Reshaping a helical minibinder against a Sedimenticola lytic transglycosylase domain

A protein surface that mixes greasy side chains with polar groups asks two things of a binder: it must cover the hydrocarbon closely, and it must offer hydrogen bonds to the polar atoms it takes away from water. The site here, a patch of loops and helices on a lytic transglycosylase domain-containing protein from Sedimenticola, posed that problem.

Target sequence: MDLPLLIEECNLGAPAEVVEAIVQVESRRLPYALGVNTRRGQAAPRWVRPKSLTEAVMVAVDLVSRGYSVDVGLMQVNSDNLARMGASIAEAFEPCRNIQLGSQIYLDAVAQVNGQGNVFPSPYSQMQGALSLYNTGSTWKGFSNGYVERVTHYIRYGVDPAASTMEVVFTVGRDEESLDDMAVDFR

Starting binder, 63 residues: VPTQEEFAKLNDAELKAVYGRELRRMLDAWLGSTSKEVKKKLEEDMERLENAFRAEARRRAAQ

The two are predicted to dock like this:
């Protein structure tokens, strides 16, 4: 997958370096990544890491039907946002469509930050606030959980400081042979 | 930390201005602190502030 070309063709007007950094931090460039969220007081879901795109869609749809939300694909687009935007989970696993959806969500976050008075007085700080909203739905929680720092570090230095020490939590197996009938980069 | 009841007394412009001023103050303090205890207190305050603001914004949107 040529991520810069995909961003050029599919991004809806967010800064390309921001979109690329979100993709790197959220999914490590794995187009079929799947994350699962639990709400306060909700039991952790029992689910099996899917080995294929078809299985990933089925697992994600099942989890949503059971009251969980999921994060889908390159930009880890949340299923609540998909519902609001009228997009399906299957659709959101498609790389170009995922970037369209994720870049729109980022642009909406920028608009929200700009509309909240002068909390973030510079373009750089407005980006930071929008990144916090993108990841957490909160203008401040993305700072405390380290997300804003990881994304801005990648923009500046081309590396994610957490990438070498983090366990990979994606739907795609660590063995490329298990997905020979799919054009998926597990690394 | 302003409560939803205190926010409810403000017009829309004042609501946004007070929320923004308080959030900026707390976030700047969080960024400038090296104390885990201070940071945790600020996170609790920011959560209360955000919850109160969102509750009042939802109440107004339902009218």
């Amino acid at each position: 997958m040529d991520l810069p070309l995909l961003i050029e063709e599919c991004n809806l007007g967010a800064p390309a370096e921001v979109v690329e950094a979100i993709v790197q931090v959220e999914s490590r460039r794995l187009p079929y990544a799947l994350g699962v969220n639990t709400r306060r007081g909700q039991a952790a879901p029992r689910w099996v890491r899917p080995k294929s795109l078809t299985e990933a869609v089925m697992v994600a749809v099942d989890l949503v039907s059971r009251g969980y939300s999921v994060d889908v694909g390159l930009m880890q687009v949340n299923s609540d946002n998909l519902a609001r935007m009228g997009a399906s989970i299957a659709e959101a696993f498609e790389p170009c469509r995922n970037i369209q959806l994720g870049s729109q969500i980022y642009l909406d976050a920028v608009a929200q930050v700009n509309g909240q008075g002068n909390v973030f007085p510079s373009p750089y700080s407005q980006m930071q606030g929008a990144l916090s909203l993108y990841n957490t739905g909160s203008t401040w929680k993305g700072f405390s959980n380290g997300y804003v720092e990881r994304v801005t570090h990648y923009i500046r230095y081309g590396v994610d400081p957490a990438a070498s020490t983090m366990e990979v939590v994606f739907t795609v197996g660590r063995d490329e042979e298990s997905l020979d009938d799919m054009a998926v980069d597990f690394r | 930390v302003p409560t939803q009841e205190e926010f409810a007394k403000l017009n829309d412009a004042e609501l946004k201005a007070v929320y923004g001023r308080e959030l900026r103050r707390m976030l700047d303090a969080w960024l400038g602190s090296t104390s885990k205890e201070v940071k945790k207190k600020l996170e609790e305050d920011m959560e209360r502030l955000e919850n109160a603001f969102r509750a009042e914004a939802r109440r107004r949107a339902a009218q």

All structures and outcomes below were computed, with each verdict resting on a predicted interface and none on an experiment.

The binder met the target with its second and third helices. From the second, Leu23, Arg24, Leu27 and Trp30 lay along a strip formed by the target's Val119, Phe120, Trp140 and Phe143. From the third, Glu43, Met46, Glu47 and Glu50 gathered around target Trp140, while Arg54 reached the backbone of target Gly137. Each step made one substitution in the best design so far and was compared with it.

The first step, L27F, ranked worse. Binder Leu27 had rested against target Phe120 and Phe143, and with phenylalanine the complex could no longer be placed reliably. Aromatic rings often pair well, but this one may have been too broad and rigid for the space. Leucine stayed.

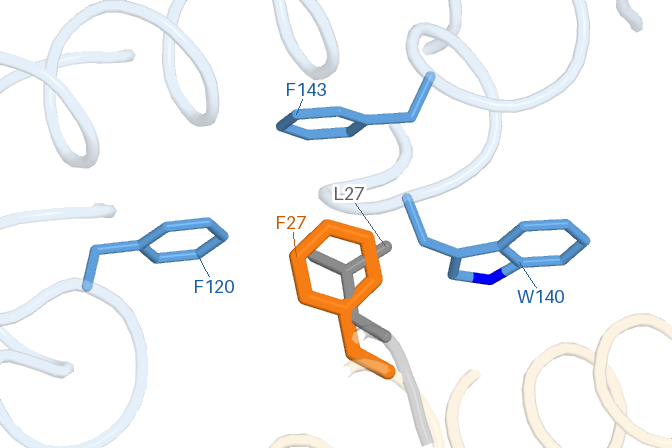
L27F beside target Phe120, Trp140 and Phe143, with the old side chain in gray, the new one in orange and target residues in blue. These views use one predicted model apiece and draw its polar contacts as dashes; a bond that most other predictions lack is treated as absent in the text.

With L23M, computed binding went up, and the substitution was kept. Methionine touched target Val119 and Trp140 just as leucine had, but binder Glu43 now hydrogen-bonded to target Ser144, and binder Glu50 to target Thr139. The flexible, unbranched chain perhaps let the neighboring helix settle more favorably.

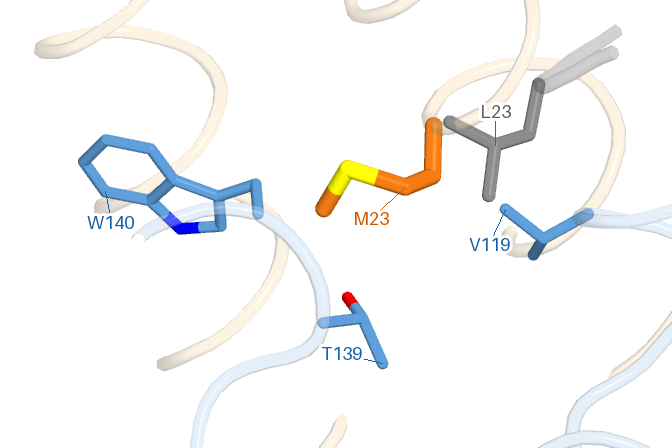
L23M with target Val119, Thr139 and Trp140.

Y19F left the ranking about the same. Removing the hydroxyl moved the ring's contact from target Val119 to Gln116, apparently an even trade, and the binder retained Tyr19.

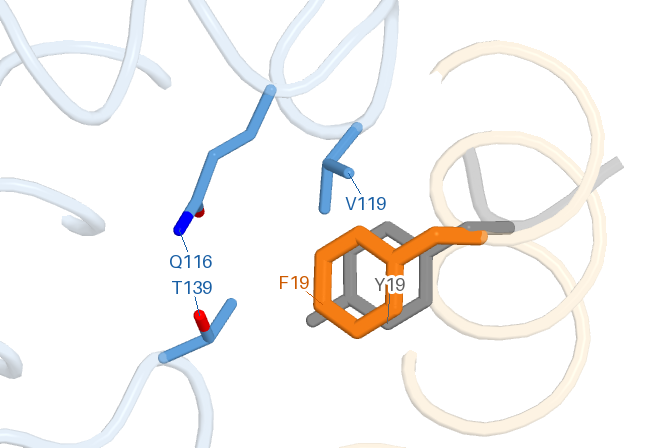
Y19F with target Gln116, Val119 and Thr139.

E47N also made little difference to computed binding and was not adopted. Asparagine still touched target Trp140, but gave up the salt bridge to target Lys141, and binder Arg24 lost touch with target Pro121. The salt bridge seemed dispensable here, as exposed charge pairs often are when water competes for both partners.

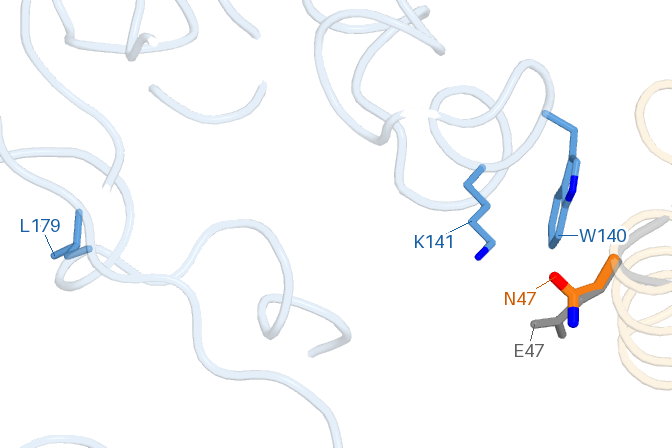
E47N with target Trp140, Lys141 and Leu179.

E43S ranked far worse and was discarded. Binder Glu43 had lain against target Trp140 while hydrogen-bonding to Ser144, and the serine variant gave no dependable binding arrangement. Serine can form hydrogen bonds too, but was probably too short to do both jobs.

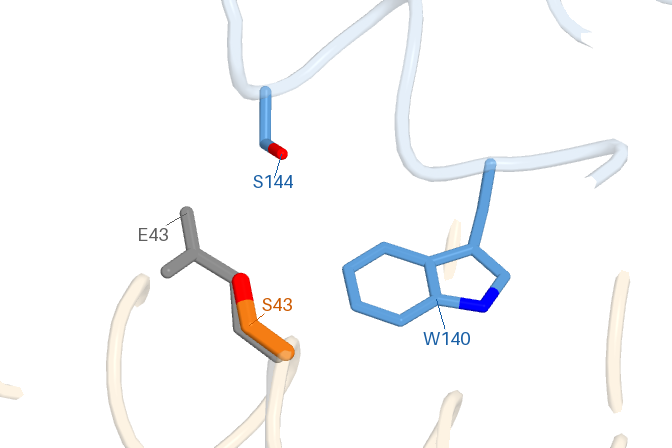
E43S with target Trp140 and Ser144.

R54K raised computed binding and joined Met23 in the best design so far. Lysine preserved the positive charge and the hydrogen bond to the backbone of target Gly137, while binder Lys16, some way off, came into contact with target Gly117. The local contacts did not explain the gain.

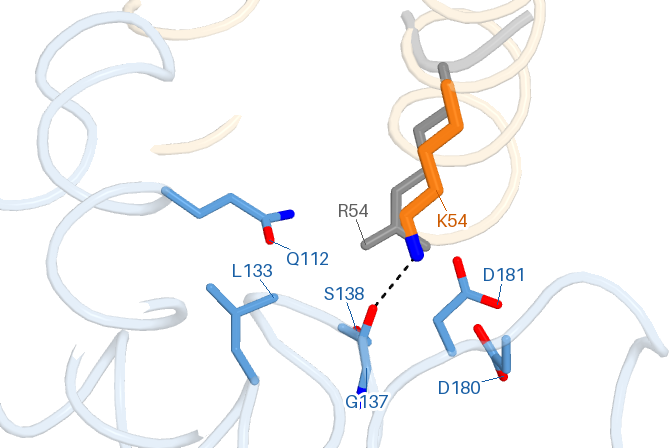
R54K with nearby target residues, including Gly137, Ser138, Asp180 and Asp181.

Computed binding fell sharply with E43K, so glutamate remained. Lysine touched target Ser144 but lost the hydrogen bond to it and the contact with Trp140. The binder shifted, making new contacts with target Asn118, Val119 and Trp140, yet losing the Glu47 salt bridge and a hydrogen bond that its Tyr19 had by then formed with target Thr139. Length alone seemed insufficient at position 43, since lysine's charged tip cannot accept a hydrogen bond as a carboxylate can.

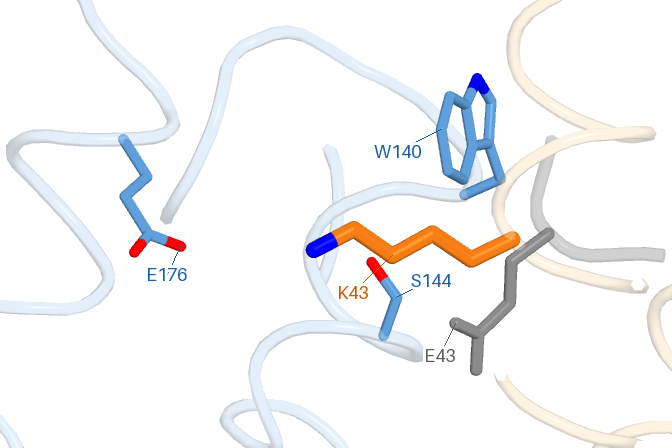
E43K with target Trp140, Ser144 and Glu176.

E47K likewise ranked far worse and was dropped. The contact with target Trp140 survived, but the salt bridge disappeared, as did the contact between binder Lys16 and target Gly117. Because asparagine had lost the same bridge harmlessly, the likelier cause was repulsion between the new positive charge and target Lys141.

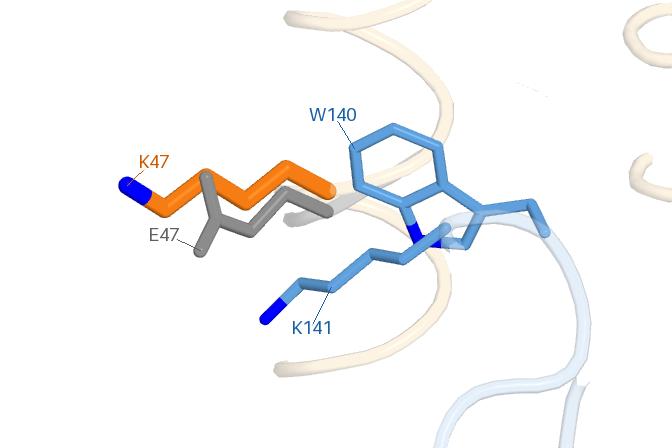
E47K with target Trp140 and Lys141.

L27Q sent computed binding steeply down and was rejected. Glutamine left target Phe120 and Phe143 for a hydrogen bond to the backbone of Thr139, and binder Tyr19 lost its own bond to that residue. A polar contact was evidently poor payment for the hydrophobic ones. Together with the phenylalanine result, this suggested that position 27 needed a nonpolar side chain of moderate size.

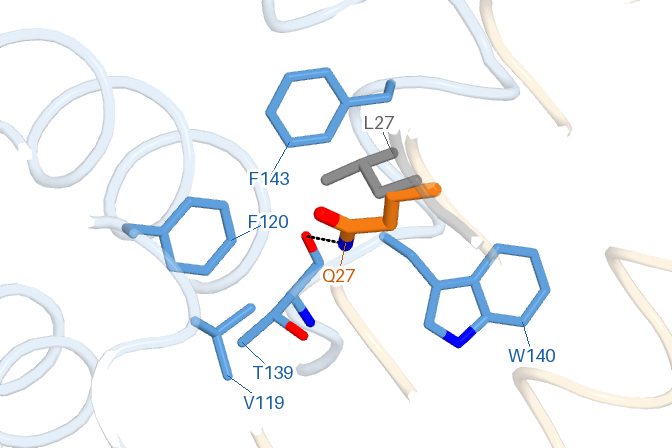
L27Q with target Val119, Phe120, Thr139, Trp140 and Phe143.

The next step, E43T, ranked far worse and was set aside. As with serine, no reliable complex emerged. Threonine adds a methyl group but no reach, so it presumably could not replace glutamate against target Trp140 and Ser144.

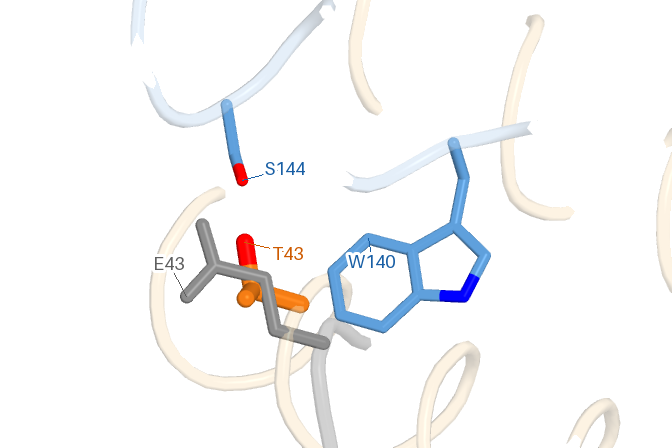
E43T with target Trp140 and Ser144.

R21H left computed binding essentially level and was not carried forward. Neither arginine nor histidine held a lasting contact with the target. Elsewhere, binder Glu50 moved against target Trp140 and binder Lys16 left target Gly117, with no clear net effect.

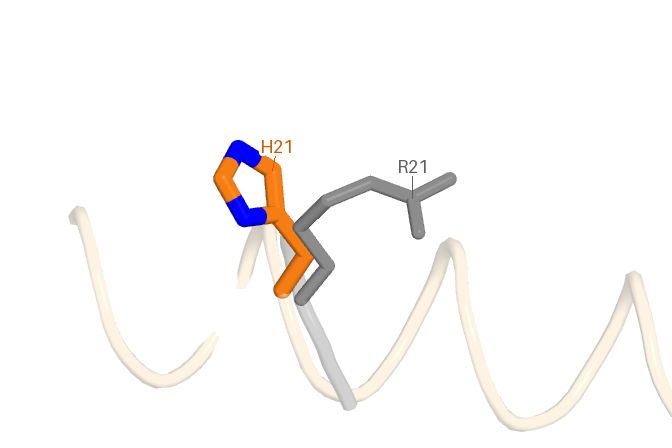
R21H, with no target residue close enough to be drawn.

E47V brought a large drop in computed binding, and Glu47 stayed. Its contacts with target Trp140 and Lys141 gave way to an uncertain placement of the whole binder. Losing the charge was unlikely to be the full reason, given the asparagine result. Valine branches close to the backbone and offers lysine no polar partner, so it may have suited neither the helix nor the site.

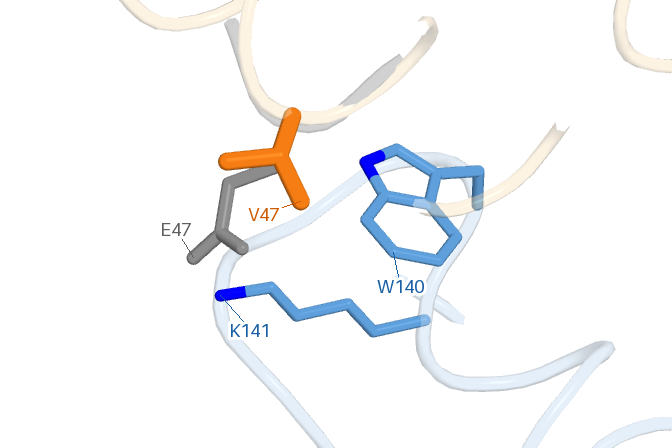
E47V with target Trp140 and Lys141.

Y19F, tried again now that Lys54 was present, ranked better and was kept. Tyrosine had been touching target Gln116 and Val119 and hydrogen-bonding to Thr139, whereas phenylalanine held only Val119. Binder Glu50 gained contact with target Trp140, and binder Lys16 lost Gly117. These changes did not clearly account for the improvement, but both attempts suggested that the hydroxyl was unnecessary, and that a substitution's value can depend on the surrounding sequence.

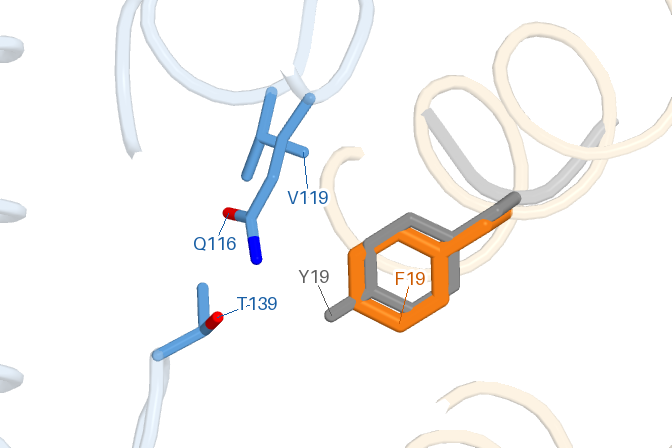
Y19F in the Lys54 design, with target Gln116, Val119 and Thr139.

Computed binding rose with D28E, which was also adopted. Neither acid made a persistent contact with the target, but binder Lys16 now hydrogen-bonded to the backbone of target Gly115 and leaned on Gln116. Glutamate favors helices more than aspartate does, so it may have acted indirectly by steadying the second helix.

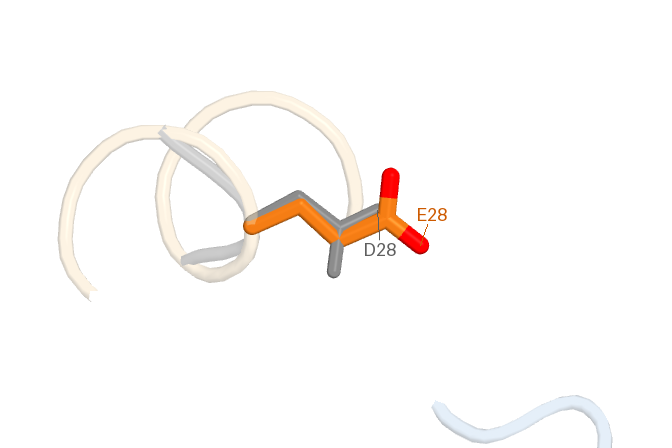
D28E, with no target residue near enough to be drawn.

M23Y ranked far worse and was not retained. Methionine had fitted against target Val119 and Trp140, while the tyrosine variant had no trustworthy predicted placement. A position that accepted leucine and methionine probably lacked room for a stiff ring with a polar tip.

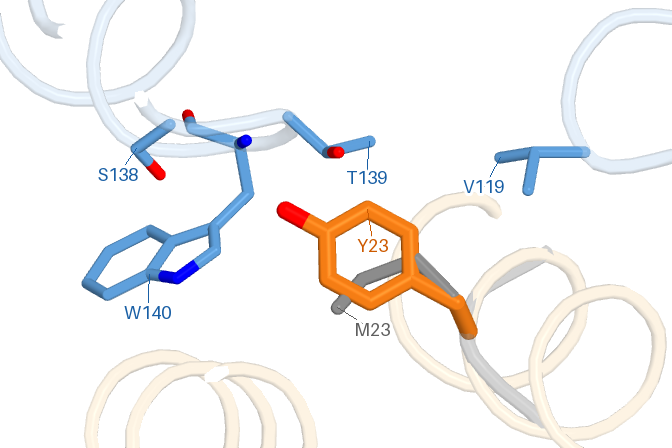
M23Y laid onto the earlier design's pose, with target Val119, Ser138, Thr139 and Trp140.

With F19M, computed binding went down heavily, so phenylalanine stayed. The ring had by now been touching both target Gln116 and Val119. Methionine held neither, and binder Lys16 also slipped off Gln116. The flat face shared by tyrosine and phenylalanine seemed to matter more than hydrophobicity alone.

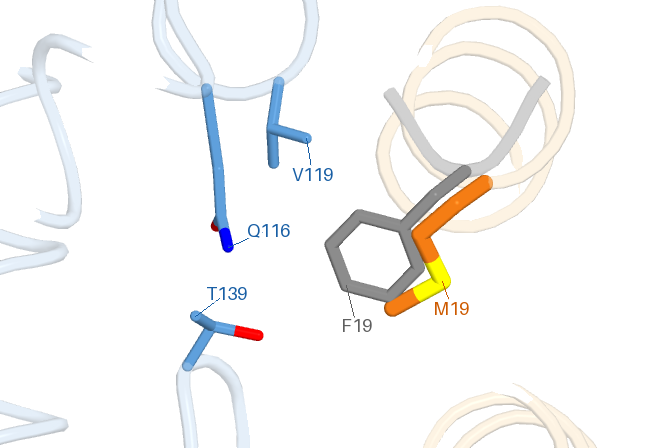
F19M with target Gln116, Val119 and Thr139.

The best design overall carried Y19F, L23M, D28E and R54K. It ranked far better than the start, and its interface was predicted with confidence.

Final binder: VPTQEEFAKLNDAELKAVFGREMRRMLEAWLGSTSKEVKKKLEEDMERLENAFKAEARRRAAQ

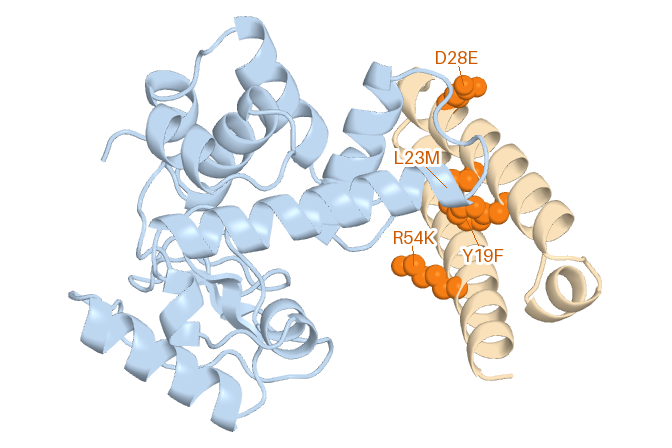
The final complex, with the target in pale blue, the binder in pale orange and the side chains that differ from the start as orange spheres.

Against this target, the predictions favored closely sized hydrophobic side chains on the binder's second helix: phenylalanine at 19 against target Gln116 and Val119, methionine at 23 against Val119 and Trp140, and leucine at 27 against Phe120 and Phe143. On the third helix they favored glutamate at 43 for target Trp140 and Ser144, glutamate or neutral asparagine at 47 beside Trp140, and lysine at 54 for the Gly137 backbone. Away from the interface, glutamate was preferred to aspartate at 28. Binder Lys16, Arg24, Trp30, Met46 and Glu50 completed the modelled interface but were never varied. The changes to avoid, by these predictions, were aromatic rings at 23 or 27, a polar amide at 27, methionine in place of the ring at 19, short side chains at 43, valine at 47, and a positive charge at either 43 or 47.